Substitutions in a minibinder against aspartate 1-decarboxylase

The target is aspartate 1-decarboxylase from unclassified Candidatus Omnitrophota.

Target sequence: MLRMMCKSKIQKARITKTKLYYEGSIGVDKKILEASNIYPNEIVQVLNLNNGSRLETYVIEEEENSGEIALYGPAARMGQVGDVIIIISRAMVEAKEVQNLKTKVVYVDDNNKIITK

Starting binder: NLAEKKEIRAEAEDFIEDVREIIALFNEGRFELKDDLEFLKARLEGTYAKGDRIGAKLKKKEYRDLMKEIEEALAQ

Here is the predicted structure of the unmutated complex.
Amino acid sequence: MLRMMCKSKIQKARITKTKLYYEGSIGVDKKILEASNIYPNEIVQVLNLNNGSRLETYVIEEEENSGEIALYGPAARMGQVGDVIIIISRAMVEAKEVQNLKTKVVYVDDNNKIITK
Amino acid sequence: NLAEKKEIRAEAEDFIEDVREIIALFNEGRFELKDDLEFLKARLEGTYAKGDRIGAKLKKKEYRDLMKEIEEALAQ
Repeated sequence: MLRMMCKSKIQKARITKTKLYYEGSIGVDKKILEASNIYPNEIVQVLNLNNGSRLETYVIEEEENSGEIALYGPAARMGQVGDVIIIISRAMVEAKEVQNLKTKVVYVDDNNKIITK
Repeated sequence: NLAEKKEIRAEAEDFIEDVREIIALFNEGRFELKDDLEFLKARLEGTYAKGDRIGAKLKKKEYRDLMKEIEEALAQ
């Protein structure tokens, strides 16, 4: 039996750009993606703390250390620059391996720089 | 601080560019973008009125010019 589990989570990143006329995606600073074990084209869930919206879209890579978090296309309707979001990456995990799953949580500051808890 | 203000201003400029792109496409005949243009109008009005992150960095002339351009596009 497979279970859908939270594989990784980016906590409280700030949207820095929206672009409505573009292919739907979420752009994420490469450094943040690497720290969160999220790959380009991975489907993620995006939760907006400012307006309560939830969306699923695929990830594209933004320049390393840019601090860029961008909502593109349909995703741009679900948040605006300055909104705080949570990004959840999920994995299908065998039920017998669920106890061995260690969810990776990445925290960022107000400039989307990775911080140590 | 100045670095943070410069970064927020760049974010405001990116938003302005997004708005102008939709205006230009709409004026070129992409009328299926009407809902997108109306959405951006409401967002522009909302951020400017609240003075939130983007709205606080929009110059008054930029806001007035964008609103005029949107309204002219929608009136055609």

All structures and effects on binding are computed rather than measured, and reflect a model's assessment of the predicted interface.

1. The starting binder is the first parent, the best design so far, and receives E11L+F39Y+R53K. Binder E11 lies against target T16 and V81, F39 against target R77, and R53 against target V81, near the like-charged target R14. The design ranks far worse. It has no reliable pose, so although each substitution alters a contact, none can be singled out.

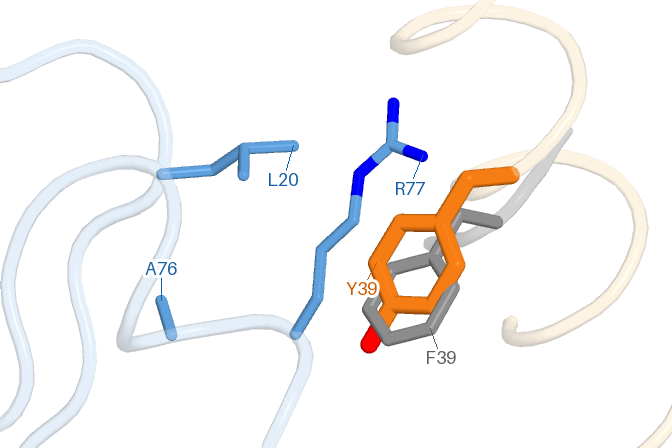
F39Y beside target L20, A76 and R77, with the old side chain gray, the new one orange and target residues blue. Only one of the repeated predictions is pictured each time, with dashes for its possible hydrogen bonds; the discussion ignores those that don't recur across predictions.

2. L25V+D36I+R43L changes both binder helices. In the parent, L25 touches target Y21, D36 forms a salt bridge with target R77, and R43 hydrogen-bonds to the backbone of target A76 and G79. The combination is predicted to destabilize the complex severely, and its placement is uncertain. Aliphatic side chains at 36 and 43 cannot make those polar bonds, a plausible cause.

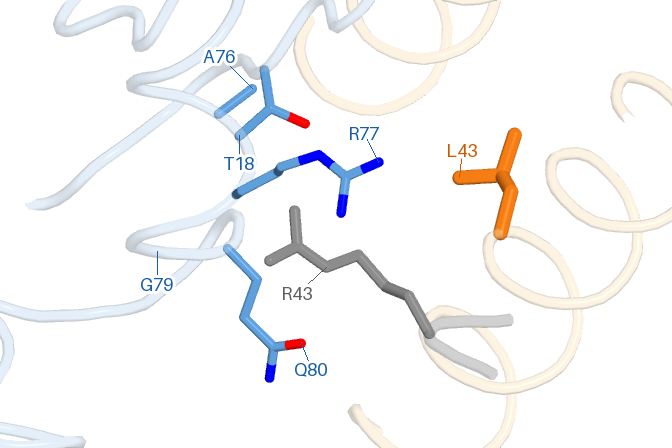
R43L overlaid on the parent's pose, near target A76, R77, G79 and Q80.

3. In D14E+F39Y+D52T, the replaced residues graze target K17 (D14), rest on target R77 (F39) and hydrogen-bond to target Q80 (D52). These substitutions are expected to hurt badly. No dependable structure is available to explain why. F39Y also occurs in design 1, which casts suspicion on the added hydroxyl without isolating it.

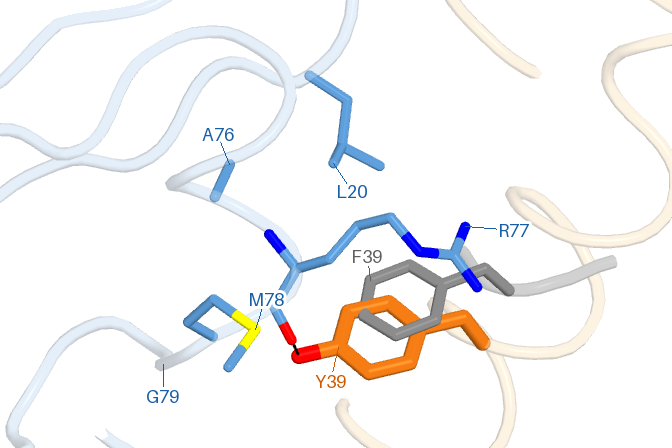
F39Y with target L20, A76, R77, M78 and G79.

4. D14T+E21I+R43Y replaces three charged binder residues: D14 at the edge of target K17, E21 paired with target K19, and R43 bonded to the target backbone. This design ranks far below the parent and cannot be placed with confidence. Isoleucine cannot form a salt bridge, and tyrosine lacks arginine's array of hydrogen-bond donors, so either may contribute.

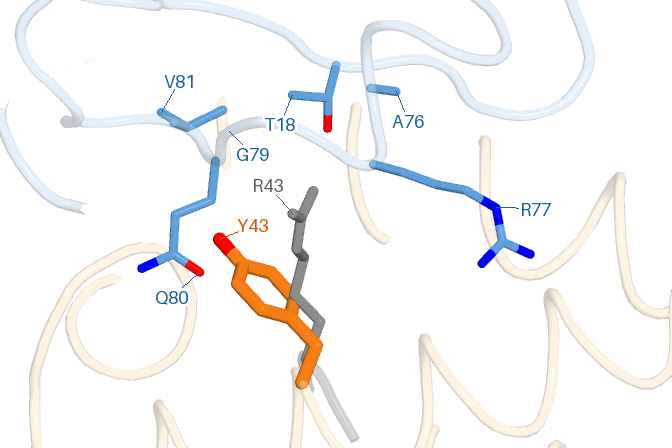
R43Y superimposed on the parent's pose, among target T18, A76, G79 and Q80.

5. D36E+R53V+I54F lengthens the acid that pairs with target R77 and changes two residues lying against target V81. A large destabilization is predicted. The new contacts are unresolved, but keeping a negative charge at binder position 36 is evidently not enough to preserve the modelled interface in this combination.

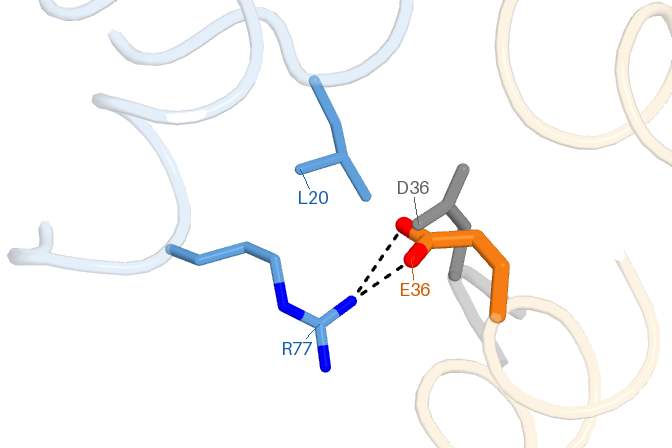
D36E next to target L20 and R77.

6. The next design is D18S+D36N+I54M. The parent's D18 hydrogen-bonds to the backbone of target L20, D36 pairs with target R77, and I54 touches target V81. The design ranks worse and adopts a different pose. S18 now meets target V81, M54 has no consistent partner, and N36 contacts target G82 and hydrogen-bonds to target D83 and the V81 backbone. Losing the charge pair with target R77 may free the binder to settle elsewhere.

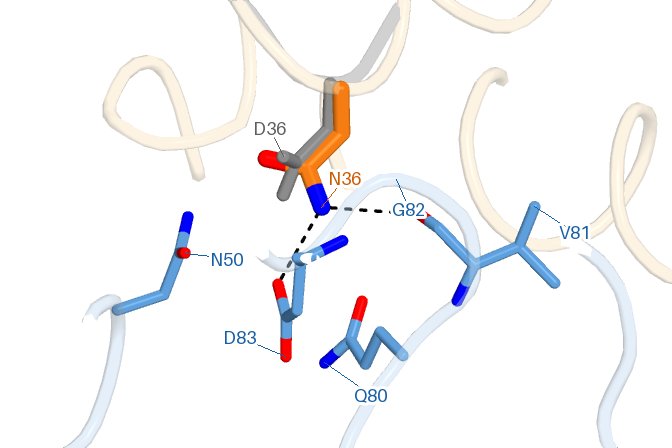
D36N near target V81, G82 and D83, with the parent overlaid on the variant's pose.

7. E7R+E11R+D18N replaces three acids along the binder's first helix. E7 only brushes target S66 and N111, E11 rests on target T16 and V81, and D18 lies against target K19 and L20, bonding to the latter's backbone. The design ranks far better and becomes the parent. R11 forms a salt bridge with target D83, touches target Q80 and V81, and hydrogen-bonds to the V81 backbone. N18 bonds to the side chain of target T18 and the backbone of target T18 and L20, while the unchanged D14 gains hydrogen bonds to target T18. This network probably explains the gain: arginine complements the target's acid, and an amide can donate hydrogen bonds as well as accept them. The improvement comes even though R7 sits against the like-charged target R14 and R43 trades its backbone bonds at target A76 and G79 for one at R77.

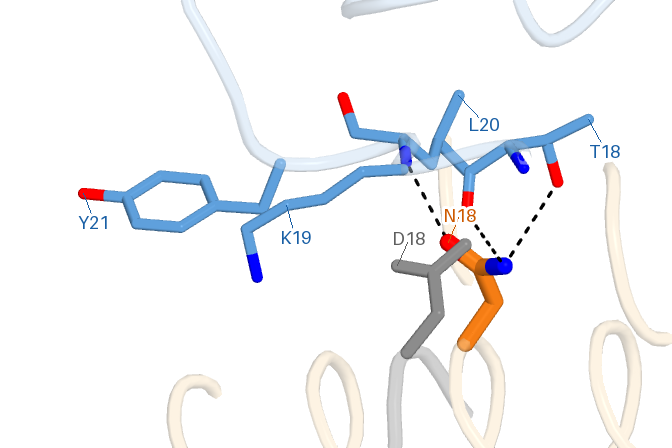
D18N alongside target T18, K19, L20 and Y21.

8. D14T+L33E+R43S is applied to the new parent, where D14 bonds to target T18, the loop residue L33 touches target Y21, and R43 reaches the backbone of target R77. The set is expected to hurt greatly, and no trustworthy pose emerges. Serine is probably too short to stand in for arginine, and glutamate may suit the aromatic ring less well than leucine.

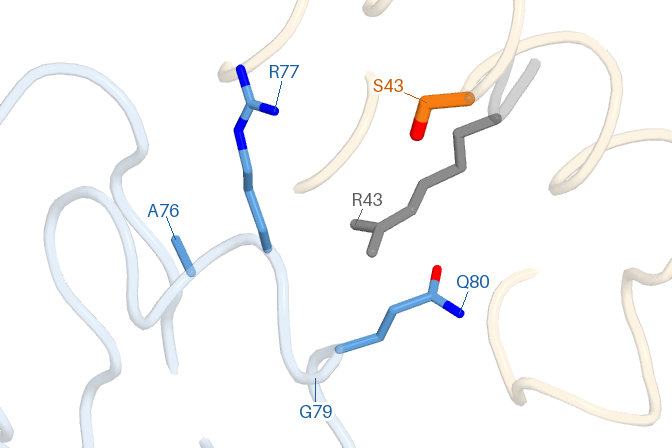
R43S placed on the parent's pose, with target A76, R77, G79 and Q80.

9. D14N+N18E+F26I alters both binder residues that hydrogen-bond to target T18, plus F26, which has no consistent target contact. It ranks far worse. N14 and E18 still bond to target T18, but E18 no longer bonds to that residue's backbone. Elsewhere, I22 leaves target Y21, D36 leaves target L20, and R43 loses its bond to the target R77 backbone. The order of acid and amide may matter, although an effect of F26I on the binder's own fold cannot be excluded.

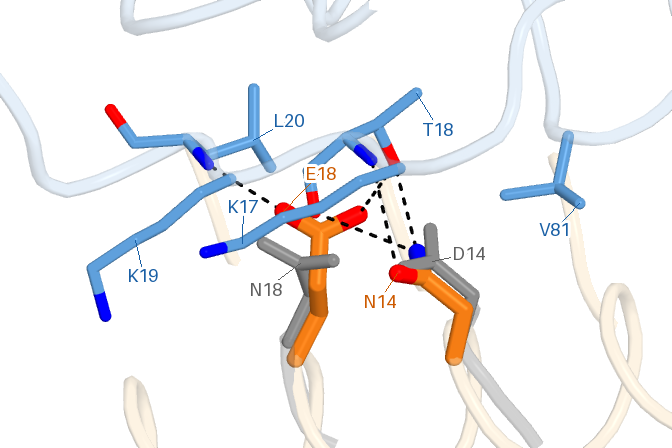
D14N+N18E facing target K17, T18, K19, L20 and V81.

10. R11W+D14V+R43E changes the binder's partners for target D83, T18 and the R77 backbone, respectively. The complex is predicted to be much less stable, with no well-defined arrangement. Tryptophan cannot keep the salt bridge, valine has no side-chain hydrogen bonds to offer, and glutamate cannot donate to a backbone carbonyl, so several anchors probably go at once.

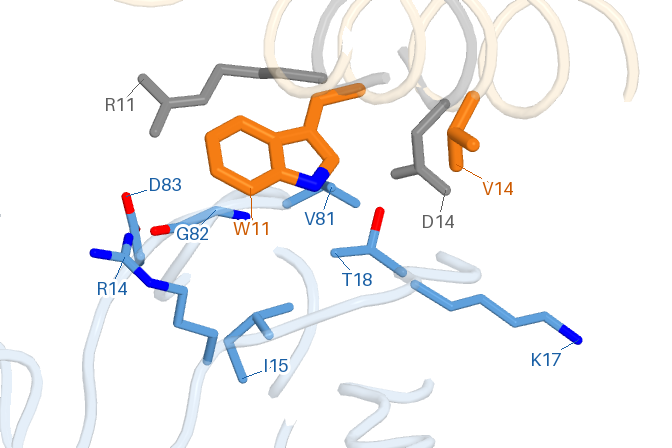
R11W+D14V overlaid on the parent's pose, near target K17, T18, V81 and D83.

11. In N18K+L33I+D52Y, the outgoing N18 bonds to target T18 and L20, L33 contacts target Y21, and D52 only skims target Q80. The result ranks far below the parent, and its pose is uncertain. Lysine is a plausible culprit, since it cannot accept hydrogen bonds and would bring a positive charge near target K19.

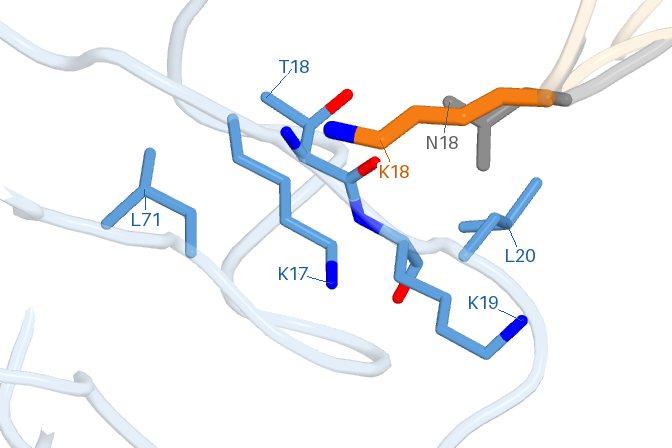
N18K set on the parent's pose, beside target K17, T18, K19 and L20.

12. R7E+D14H+N18D restores two starting residues and puts histidine between them. In the parent, R7 abuts target R14, while D14 and N18 both bond to target T18. The change is expected to hurt substantially. The pose shifts, leaving E7 and H14 without steady contacts. D18 touches target K19 and keeps the target L20 backbone bond, but misses target T18. R43 regains the backbone of target A76 and G79, whereas R11 loses its bonds to target V81 and D83. This suggests that R11 depends on positions 14 and 18 to hold the helix in register.

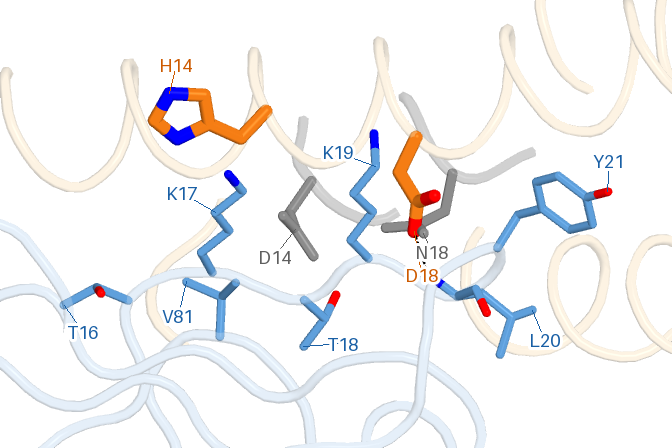
D14H+N18D with target K17, T18, K19, L20 and V81.

13. N18Y+F39W+R43Y puts large aromatic residues at binder positions that contact target T18 and L20 (N18), target R77 (F39), and target R77 and Q80 (R43). Strong destabilization is predicted. Without a credible pose, crowding and lost hydrogen bonds remain only possible explanations.

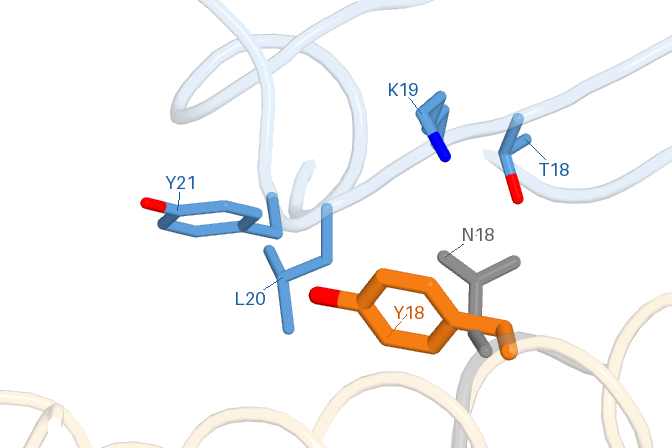
N18Y superimposed on the parent's pose, next to target T18, K19, L20 and Y21.

14. R7H+D14P+D36E changes the binder's neighbor of target R14, its acid bonded to target T18 and its acid paired with target R77. This design ranks much worse and yields no reliable placement. Proline removes the carboxylate and tends to distort a helix, which makes it a reasonable suspect, though D36E also appears in design 5.

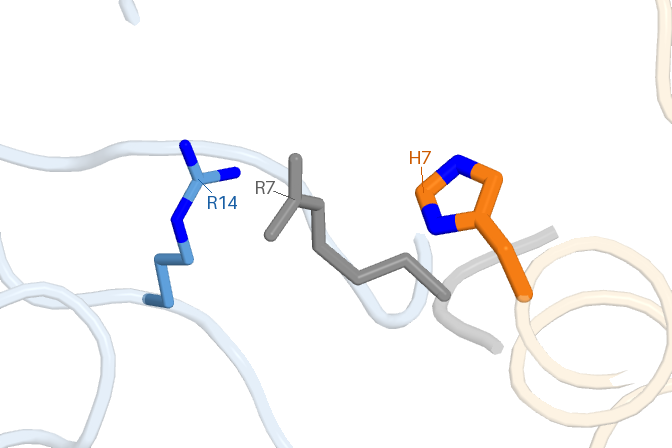
R7H on the parent's pose, opposite target R14.

15. R7E+F15V+L25K lies entirely in the first helix. R7 sits against target R14, F15 has no consistent target contact, and L25 rests on target Y21. The design is predicted to stabilize the complex and is carried forward as the parent. E7 now forms a salt bridge with target R14 and touches target G82, V15 grazes target Q80, and K25 keeps the contact with target Y21. Binder E21 also meets that ring, and R43 again bonds to the backbone of target A76 and G79, while R11 and R30 lose some packing against target V81 and Y21, respectively. Turning repulsion into attraction probably helps, but seemingly only in a suitable pose: E7 makes no such bridge in the starting binder or design 12. The other two substitutions may share the credit.

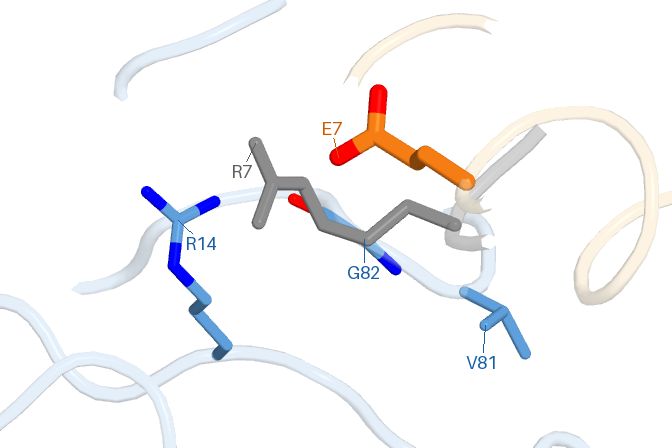
R7E with target R14, V81 and G82.

16. E7I+A10V+R43H acts on a parent in which E7 pairs with target R14, A10 just reaches target V81, and R43 bonds to target A76 and G79. It ranks far worse, with its contacts unresolved. Isoleucine forfeits the salt bridge, and histidine may be too short to reach the target backbone.

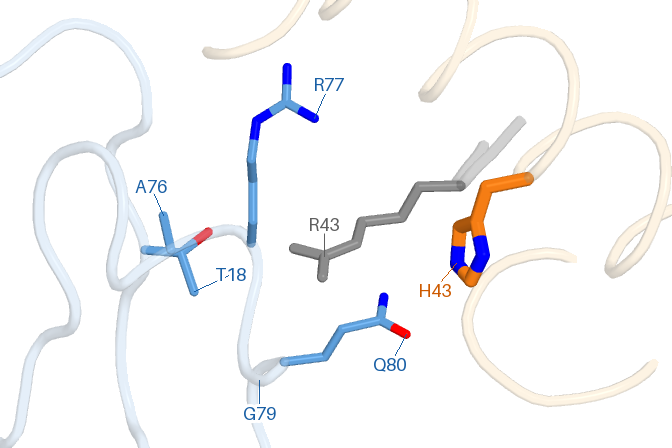
R43H overlaid on the parent's pose, near target A76, R77, G79 and Q80.

17. R11F+F39D+R43W replaces the arginine paired with target D83, the ring lying on target R77 and the arginine bonded to target A76 and G79. Together these are expected to hurt severely, and the binder cannot be positioned reliably. Aspartate could in principle pair with target R77, but any such benefit appears too small to offset the loss of both arginines and the ring.

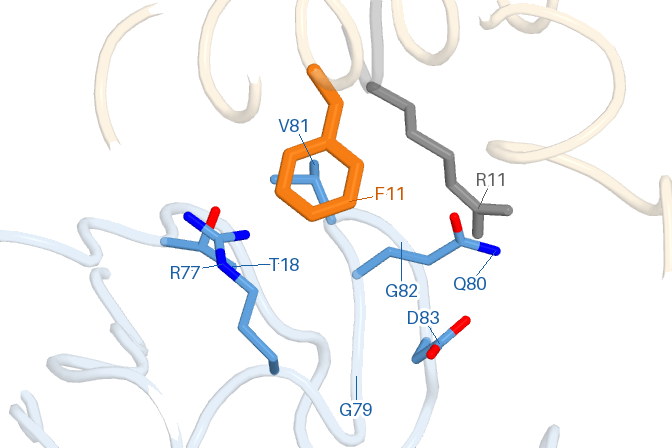
R11F among target Q80, V81, G82 and D83.

18. In E7S+E21Y+I22V, the parent's E7 and E21 form salt bridges with target R14 and K19, respectively, and both E21 and I22 touch target Y21. The design ranks far below the parent and has no dependable pose. Removing two charge pairs while trimming a hydrophobic contact is a likely reason.

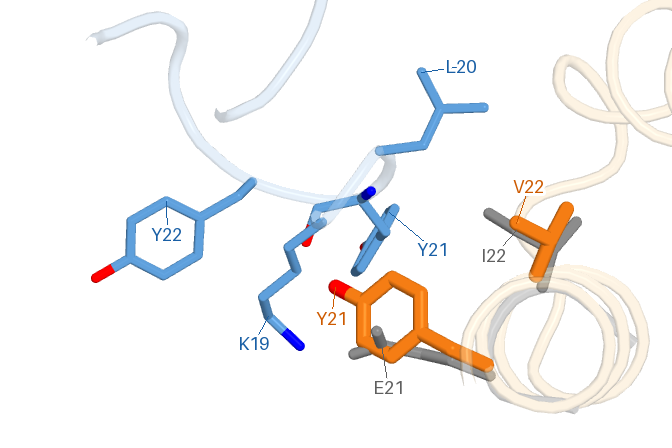
E21Y+I22V placed on the parent's pose, beside target K19, L20, Y21 and Y22.

Design 15 is the best overall and ranks far better than the starting binder. It differs from that sequence by E11R+F15V+D18N+L25K, with position 7 back at glutamate, and its interface is predicted with confidence.

Final binder: NLAEKKEIRARAEDVIENVREIIAKFNEGRFELKDDLEFLKARLEGTYAKGDRIGAKLKKKEYRDLMKEIEEALAQ

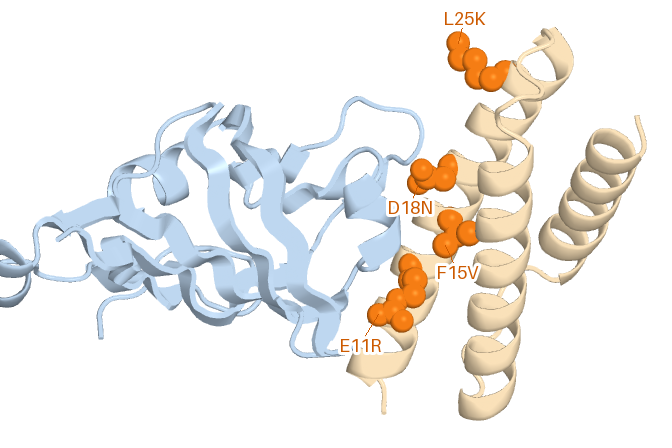
The final complex, with the target pale blue, the binder pale orange and side chains that differ from the start as orange spheres.

The predictions favor a binder that combines hydrogen bonds to the target's backbone with complementary charges. On the first helix, that means aspartate at 14 and asparagine at 18 to engage target T18 and L20, and arginine at 11 to reach target D83 and the V81 backbone. Glutamates at 7 and 21 flank this network and pair with target R14 and K19. On the second helix, aspartate at 36 and phenylalanine at 39 meet target R77, leucine at 40 covers target L20, and arginine at 43 bonds to the backbone of target A76 and G79. Target Y21 takes aliphatic contacts from binder positions 22, 25 and 33, with either leucine or lysine serving at 25, and a hydrogen bond from binder R30.

The predictions disfavor replacing binder D14, D36, F39 or R43, or giving up R11 or N18 once they are present. Every design that does so ranks worse, including those with conservative changes such as D14E, D36E and F39Y. Bulky or hydrophobic residues at the polar anchors are likewise best avoided. Because the substitutions always come in groups, these preferences are inferences from recurring patterns and modelled contacts, not isolated effects.